The target is a DinB-like domain-containing protein from Acidobacteriota.

Target sequence: MPYDDPMNETTRIRDQLERSHRGPAWHGPSLFENLEGVTAAVAARRKVPGAHSIWEIVRHVTVWEAEVARVIDGKEYVSLQGDAEWPPLTDTGDAAWKTALEELDGANAALCDAVTRFREDRLNEKVAQRDFSFYGLMHGVVQHNLYHAGQIGLLRK
Starting minibinder sequence: MERAKDYPGAERYSPEDLALIDEYAVALARASFLLGEVSGKAMERMFRLIDIFHRRNGPISDLERIGLEIVVDEETYQAFLKRLS

Co-folded model of the target and the binder:
């Protein structure tokens, strides 16, 4: 069992990514637990004026997980900004919502696979041209997922 | 912000490490802040603060726990949301 090999930090990171995605998470409901029963209409609504909707948060998490997976696989880190970080909604129908959830699910799976392939002895290496390591990058995106899961939980009420 | 000192487990950290936890909590809140452009830079700062804390202390569980608890409890994050309403 991967958990029974506690000296492998990439195994711990993958476990945390999976738990942040579908649970059980250590401090609250995961992303998909908070998304349970959320309809396209609820997801698209900007409930707090000027703030992002649940759907925009889902896409935001998706693009960050995809970026981290790219960087782990050796691609150049791109500091996400603007619409690249917060993709605007275009189609808010039921089919598009299912697609957004599938894309989030796919991004998490791809990131977990990339973490599994990553050599643990490289975790302390700096990401090229940046002042942070792969260790900081991977653990940081786990915490980002968990915080957004909580935001979805608040916004769905 | 000087909130980390008030959380269980904080007593074993130096003022410098407590400040790192506070800075991490701010970065986490900003990385998840619903107002666009600030979040990208906050993500990178969060990554860096995790590295710094890890190098100084090894385990990062207290950083993660206290940082998240500050953000969940913190009126500062809620005040950011209220400014949007």
């Amino acid at each position: 069992m991967p958990y029974d090999d506690p000296m492998n930090e990439t195994t711990r990171i993958r476990d945390q990514l999976e738990r942040s995605h579908r649970g059980p998470a250590w401090h609250g409901p995961s992303l998909f637990e908070n998304l349970e029963g959320v309809t396209a209409a609820v997801a698209a609504r900007r409930k707090v004026p000027g703030a992002h909707s649940i759907w925009e948060i889902v896409r935001h998490v998706t693009v960050w997980e995809a970026e981290v997976a790219r960087v782990i696989d050796g691609k150049e880190y791109v500091s996400l900004q603007g619409d690249a970080e917060w993709p605007p909604l275009t189609d808010t129908g039921d089919a598009a919502w299912k697609t957004a959830l599938e894309e989030l699910d796919g991004a998490n799976a791809a990131l977990c696979d990339a973490v599994t392939r990553f050599r643990e002895d490289r975790l302390n290496e700096k990401v090229a041209q940046r002042d942070f390591s792969f260790y900081g990058l991977m653990h940081g995106v786990v915490q980002h997922n968990l915080y957004h899961a909580g935001q979805i939980g608040l916004l769905r009420k | 912000m000087e909130r980390a000192k008030d959380y269980p487990g904080a007593e074993r950290y130096s003022p410098e490490d407590l400040a790192l936890i506070d800075e991490y909590a701010v970065a986490l809140a900003r990385a998840s802040f619903l107002l666009g452009e600030v979040s990208g830079k906050a993500m990178e700062r969060m990554f860096r603060l995790i590295d710094i804390f890890h190098r100084r202390n090894g385990p990062i569980s207290d950083l993660e726990r206290i940082g998240l608890e500050i953000v969940v409890d913190e009126e500062t994050y809620q005040a950011f949301l209220k400014r949007l309403s």

Everything said here about structure and binding is a computational prediction; none of it is an assay result.

The starting design is the first incumbent. A candidate changes two neighbors near the end of the binder's helix 1: F33Y, which adds a hydroxyl to an aromatic ring, and L35P, in the loop that follows. Does the pair help?

Prediction: the pair is predicted to be beneficial, and both mutations are carried forward. In the incumbent, binder F33 makes only slight contact with target W86. Y33 instead packs against target Y147 and hydrogen-bonds to it, which may contribute, since tyrosine offers both a ring and a polar group. L35 loses a light touch on target G50, and P35 gains nothing lasting. The mutations came together, so neither earns the credit alone.

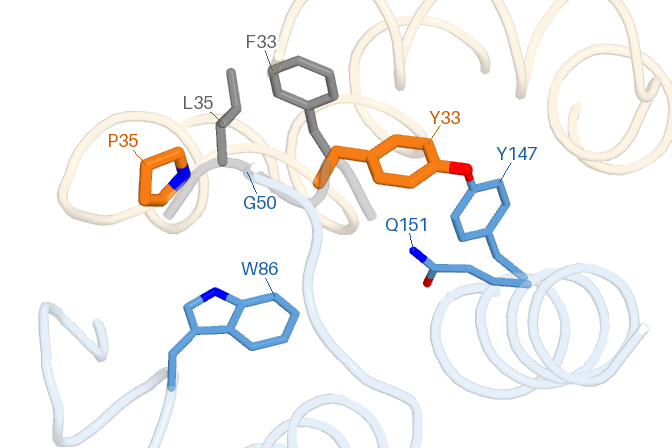
Close-up of F33Y and L35P, with the old side chains in gray, the new ones in orange and target residues G50, W86, Y147 and Q151 in blue. The close-ups each come from a single predicted structure, whose polar contacts are dashed; a bond that most other predictions lack is treated as absent in the text.

The incumbent now has Y33 and P35. The next candidate carries F47K, in the middle of helix 2, and E74S, in helix 4. One swaps a large aromatic for a flexible positive charge; the other removes a negative charge. What follows?

Prediction: this candidate is predicted to destabilize the complex strongly, and the incumbent stays. Binder F47 packs against target W64, F132, G136, L137 and G140. K47 keeps only F132, G136 and L137, and adds a hydrogen bond to target Y77. A charged side chain is probably a poor replacement for an aromatic one on such a nonpolar surface. E74S touches no target residue before or after, but its share is not isolated.

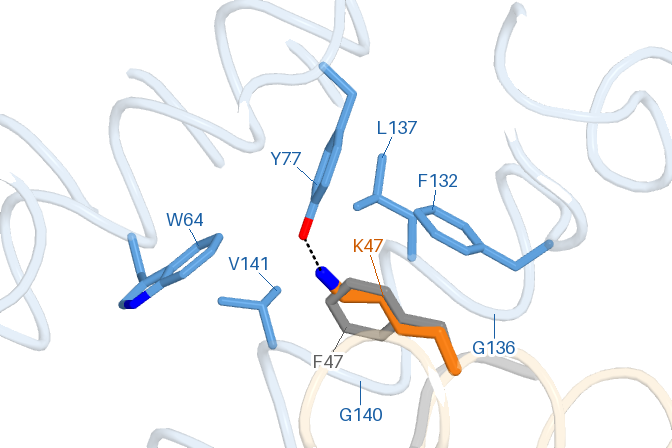
Close-up of F47K, with target residues W64, Y77, F132, G136, L137, G140 and V141 drawn.

Next comes a single mutation, R48Q, one position along helix 2. It trades a positive charge for a neutral polar group. Is the charge worth keeping?

Prediction: R48Q outperforms the incumbent in silico and is carried forward. Binder R48 forms a salt bridge with target D131, while Q48 only grazes D131 and F132. The modelled salt bridge was evidently not decisive. Elsewhere, binder E44 exchanges a hydrogen bond to target Y77 for a salt bridge with target R130, a pairing of opposite charges that may offset the loss.

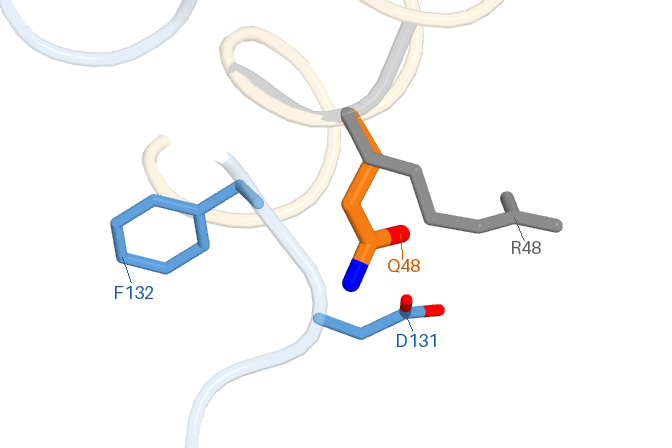
Close-up of R48Q, with target residues D131 and F132 drawn.

With Q48 in place, a candidate pairs G36H, in the loop before helix 2, with I50S, within that helix. The first puts a bulky ring where there was no side chain; the second replaces a greasy side chain with a small polar one. Better or worse?

Prediction: much worse; the pair is predicted to be strongly deleterious, and neither mutation is kept. Binder I50 packs on target Y135, G136 and H139, whereas S50 makes only light contact with the first two. Losing nonpolar surface there is a likely part of the cost. H36 also gives up G36's faint contacts with target G82 and E85, so the blame cannot be divided with certainty.

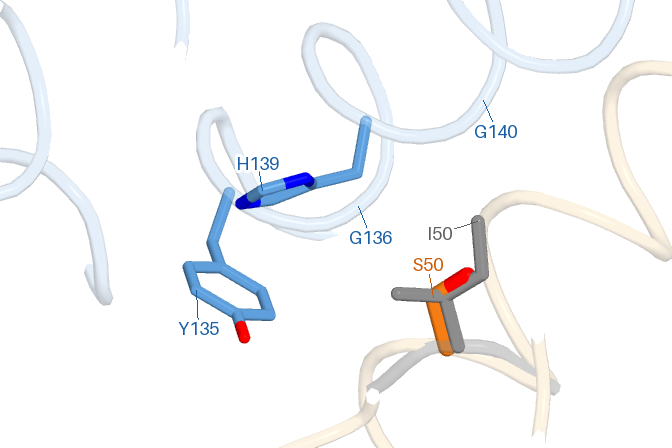
Close-up of I50S, with target residues Y135, G136, H139 and G140 drawn.

Now three mutations arrive at once: S32A and Y33M in helix 1, and H54A toward the end of helix 2. All three remove polar groups, and two leave only a methyl side chain. Can the interface afford that?

Prediction: the trio is predicted to stabilize the complex, and all three mutations join the incumbent. A32 still packs on target Y147, though S32's contact with H148 goes. M33 has only light contact with Y147 and Q151, where Y33 packed on both and hydrogen-bonded to Y147. A54 keeps the packing on target Y135 but not H54's hydrogen bond. On paper more contacts are lost than gained, so they do not explain the improvement, and no single mutation can claim it.

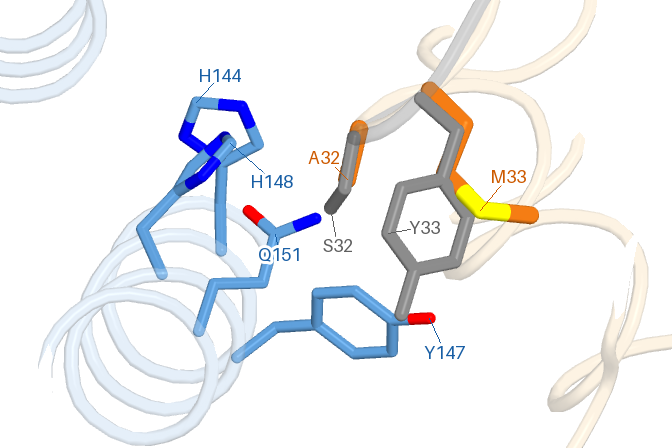
Close-up of S32A and Y33M, with target residues H144, Y147, H148 and Q151 drawn.

The incumbent now carries A32, M33, P35, Q48 and A54. Consider P59I alone, in the loop between helices 2 and 3, replacing a ring-constrained residue with a branched nonpolar one. Does it matter?

Prediction: P59I underperforms in silico, so P59 remains. Neither side chain has a lasting target contact. Nearby changes are mixed: binder V71 gains packing on target Y147 while A29 loses it. The contacts leave the result unexplained; an effect within the binder is possible, because proline restrains a loop more than isoleucine does.

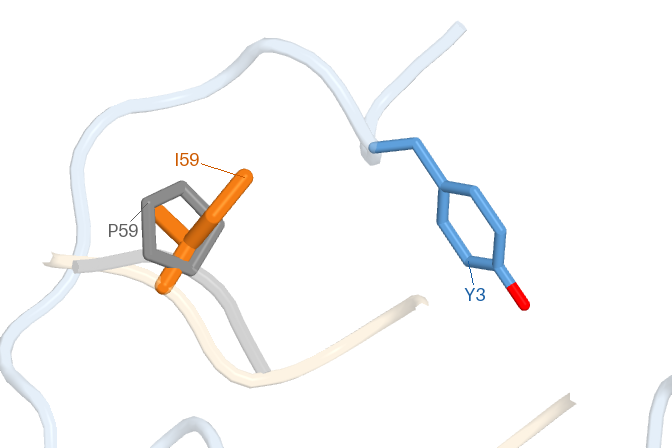
Close-up of P59I, with target residue Y3 drawn.

The next candidate combines A31G and M33Y in helix 1 with D73N in the loop before helix 4. It trims a methyl group, restores a tyrosine and neutralizes an acid. How does the set fare?

Prediction: this set is predicted to be strongly deleterious, and the incumbent is unchanged. Y33 packs on target Y147 and Q151, which M33 only brushes, and G31 picks up faint contacts with H60, E85 and H144. N73, like D73, has no lasting contact. Binder A29 loses its packing on Y147, but that seems a small loss for so large a drop. The contacts do not settle the cause.

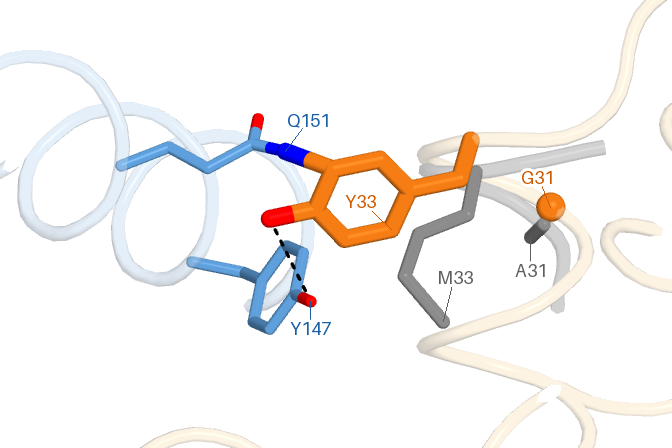
Close-up of M33Y and A31G, with target residues Y147 and Q151 drawn.

What if M33Y and D73N are joined instead by F80L, in helix 4, where an aromatic side chain becomes a smaller aliphatic one?

Prediction: the combination is predicted to destabilize the complex, and none of it is adopted. Here Y33 has only faint contact with target H52 and Q151, no longer touching Y147. Positions 73 and 80 have no lasting target contact in either version. The weak placement of Y33 may contribute, but three mutations moved together, so the cause stays open.

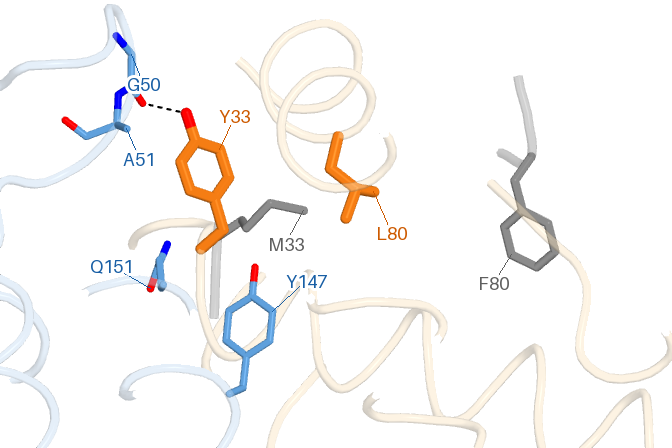
Close-up of M33Y and F80L, with target residues G50, A51, Y147 and Q151 drawn.

Another candidate pairs M33Y with T76N, a swap of one neutral polar side chain for another in helix 4. Does tyrosine pay off in this company?

Prediction: no, the candidate underperforms the incumbent in silico, and M33 and T76 are retained. Yet Y33 looks well engaged, packing on target Y147 and Q151 and hydrogen-bonding to Y147. Position 76 is out of lasting contact throughout. Binder A29 again gives up its packing on Y147, while V71 gains some. More visible contact at position 33 does not bring a better prediction here, and the contacts do not say why.

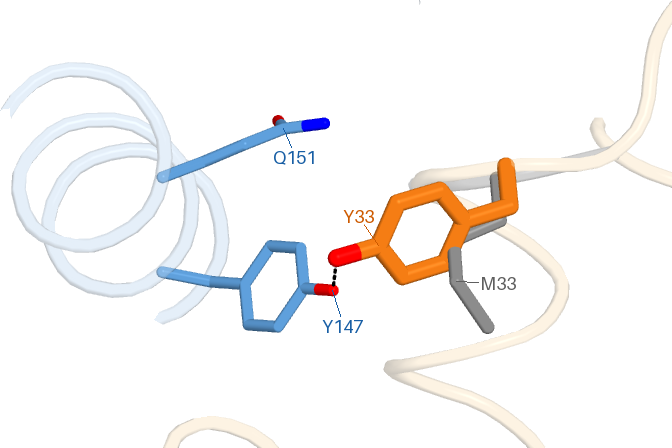
Close-up of M33Y, with target residues Y147 and Q151 drawn.

Take M33Y and D73N with nothing else. One places a ring and hydroxyl near the target's Y147; the other removes a negative charge from a loop. What is the result?

Prediction: the two together are predicted to be strongly deleterious, and the incumbent holds. Y33 does hydrogen-bond to target Y147, and binder E44 gains a hydrogen bond to target S79. A29 loses its packing on Y147, and position 73 stays out of contact. Nothing in this list accounts for the size of the loss.

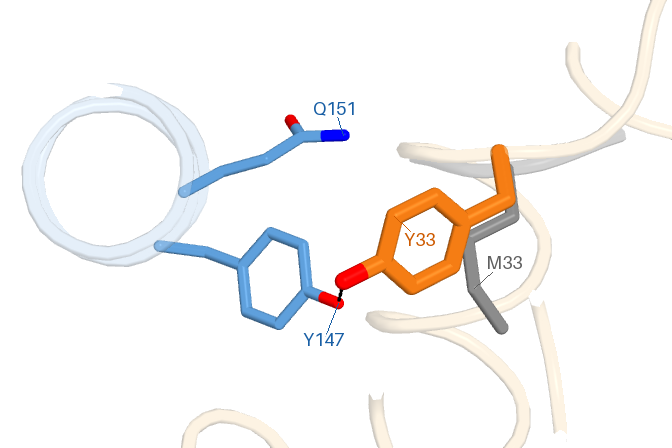
Close-up of M33Y, with target residues Y147 and Q151 drawn.

Now M33Y appears with F80L and with D17S, an early helix 1 mutation that turns an acid into a small neutral residue. Would this trio improve on the incumbent?

Prediction: it is predicted to destabilize the complex markedly, and all three mutations are dropped. Y33 packs on target Y147 and Q151 and hydrogen-bonds to Y147, while positions 17 and 80 have no lasting target contact. Elsewhere, the backbone hydrogen bond from binder G36 to target E85 disappears, as does the salt bridge between binder E44 and target R130. Losing that charge pairing may contribute, though no single mutation can be held responsible.

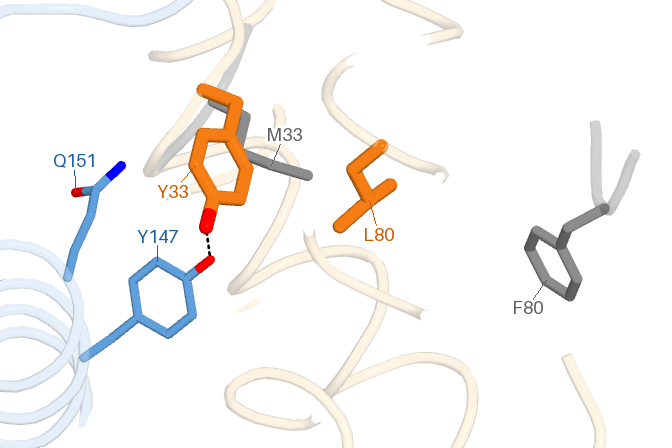
Close-up of M33Y and F80L, with target residues Y147 and Q151 drawn.

D17S can also be tried alone on the incumbent. Does removing this acid matter by itself?

Prediction: D17S is predicted to be neutral, so the incumbent keeps D17. Neither side chain has a lasting target contact, and no other contact changes. That fits a position away from the interface. It also suggests that D17S alone does not explain the preceding trio's poor showing, though an effect in combination remains possible.

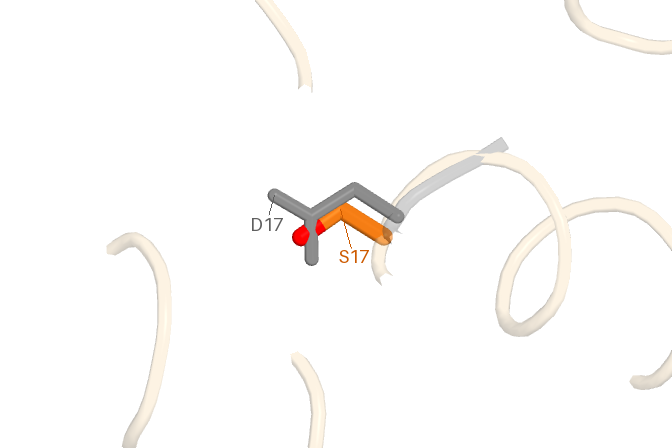
Close-up of D17S, with no target residue close enough to be drawn.

At the start of helix 2, E37Y exchanges a negatively charged side chain for a bulky aromatic one. Is there room for it, and any benefit?

Prediction: E37Y is predicted to be strongly deleterious and is not kept. Binder E37 lies lightly against target Q81; Y37 finds no lasting contact, and the binder settles into a different placement on the target. The G36 backbone hydrogen bond to target E85 and the E44 salt bridge with target R130 both vanish. The added bulk may be what disturbs the placement, and here only one mutation is involved.

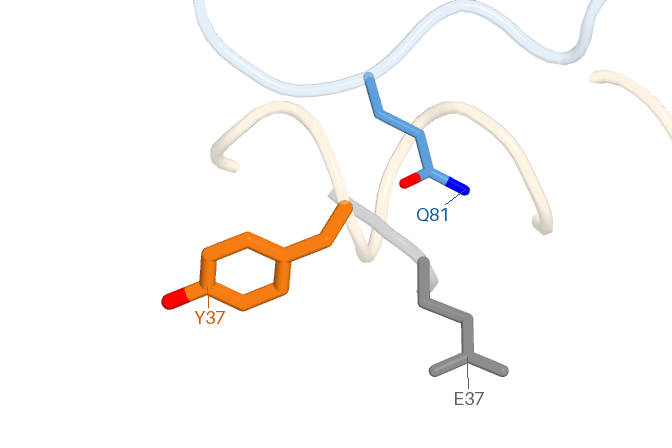
Close-up of E37Y, with target residue Q81 drawn.

A gentler-looking candidate joins E2D, in the binder's first loop, with A31G in helix 1. The acid keeps its charge but becomes shorter, and alanine loses its methyl group. Any effect?

Prediction: the pair performs on a par with the incumbent in silico, which therefore stands. Neither position has a lasting target contact before or after. Around them, M33 gains packing on target Y147 and F47 gains packing on target W64, while A29 loses its hold on Y147. These exchanges may roughly balance.

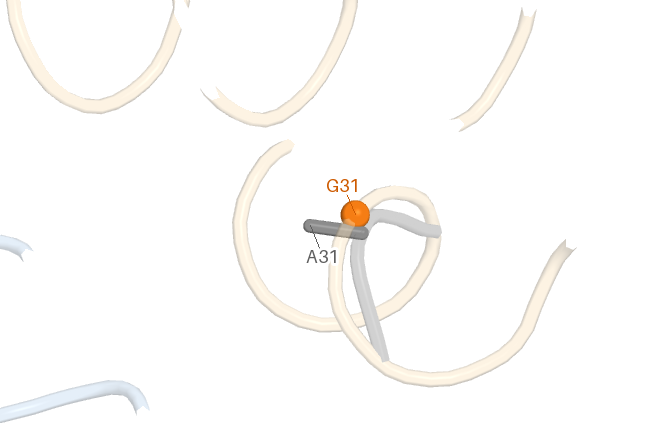
Close-up of A31G, with no target residue close enough to be drawn.

E2D returns, now alongside M33Y and D73N. Does the company it keeps change the verdict?

Prediction: this candidate is predicted to be neutral, and the incumbent stays. Y33 packs on target Q151, and N73 lightly touches target L154. Binder A31 gains packing on target Y147 as A29 loses it, and the backbone hydrogen bond to E85 passes from G36 to G40. M33Y and D73N without E2D came out far worse, yet position 2 touches nothing in either version. The contacts do not explain that gap, which is a reason for caution about small sets of comparisons.

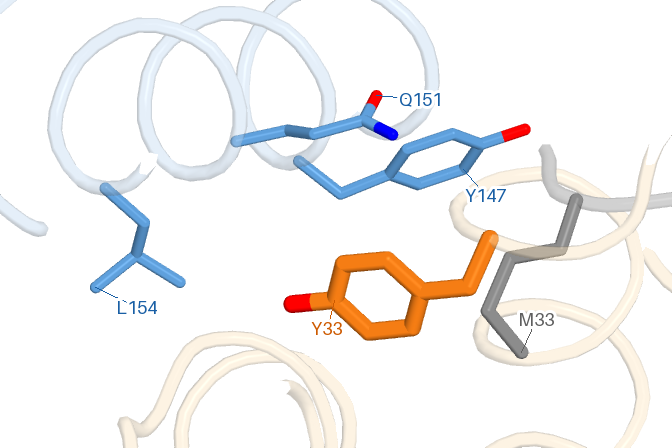
Close-up of M33Y, with target residues Y147, Q151 and L154 drawn.

One more candidate alters charge at three places: Q48R and R55E in helix 2, and E69M in helix 3. Does arginine do better at position 48 in this setting?

Prediction: the set is predicted to be deleterious, and Q48, R55 and E69 remain. R48 packs on target D131 but also lies close to target K126, which has the same charge. E55 and M69 lose the faint contacts that R55 and E69 made with target P2 and H27. The E44 salt bridge with target R130 also goes. Repulsion between like charges may contribute, but the three mutations are not separated.

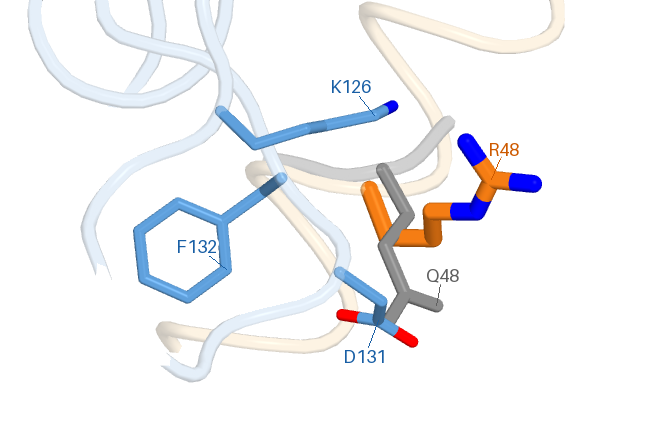
Close-up of Q48R, with target residues K126, D131 and F132 drawn.

The best design overall is therefore the incumbent formed by S32A, F33M, L35P, R48Q and H54A relative to the start. It is predicted to be far better than the starting design.

Best design sequence: MERAKDYPGAERYSPEDLALIDEYAVALARAAMLPGEVSGKAMERMFQLIDIFARRNGPISDLERIGLEIVVDEETYQAFLKRLS

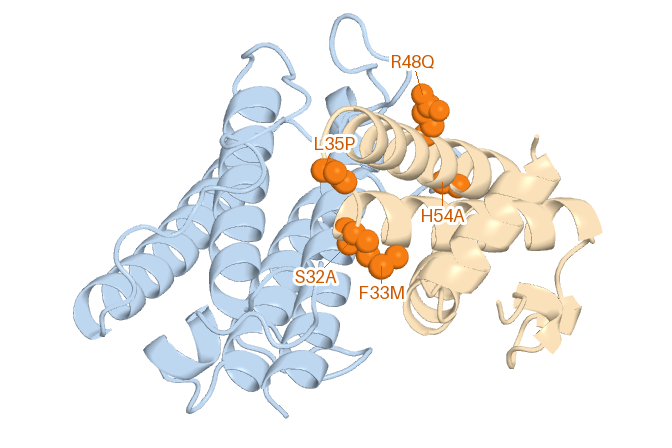
The whole final complex, with the target in pale blue, the binder in pale orange and the side chains that differ from the start shown as orange spheres.

What does this target want from a binder? The predictions favor a nonpolar face on helix 2. F47 lies against target Y77, F132, G136, L137 and G140, and I50 against Y135, G136 and H139. Replacing F47 with lysine or I50 with serine accompanied large losses, each alongside a second mutation, so large nonpolar side chains are the safer choice. M43, on target W64 and H144, and M46, on G140, extend this face but were never varied. A small alanine is enough at position 54, against Y135.

Around target Y147, the modelled interface uses L28, A29, A32 and L68. Position 33 calls for restraint: tyrosine arrived with a gain over phenylalanine, and methionine with a further gain, each in company. Returning to tyrosine never beat methionine, even when it made more contact.

Polar groups appear useful at particular places. In the best design, S39 hydrogen-bonds to target E85, E44 pairs with R130, D51 hydrogen-bonds to S133 and to the backbone of S133 and G136, and E64 hydrogen-bonds to Q143. These are features of the model, not tested requirements. At position 48, neutral glutamine is favored over arginine by a direct comparison, despite the salt bridge arginine can form.

The predictions advise against bulk at position 37, favor keeping P59, and urge caution about filling G36, whose change was tested only together with I50S. Position 17 seems free to vary. Above all, a longer list of contacts did not reliably mean a better predicted binder.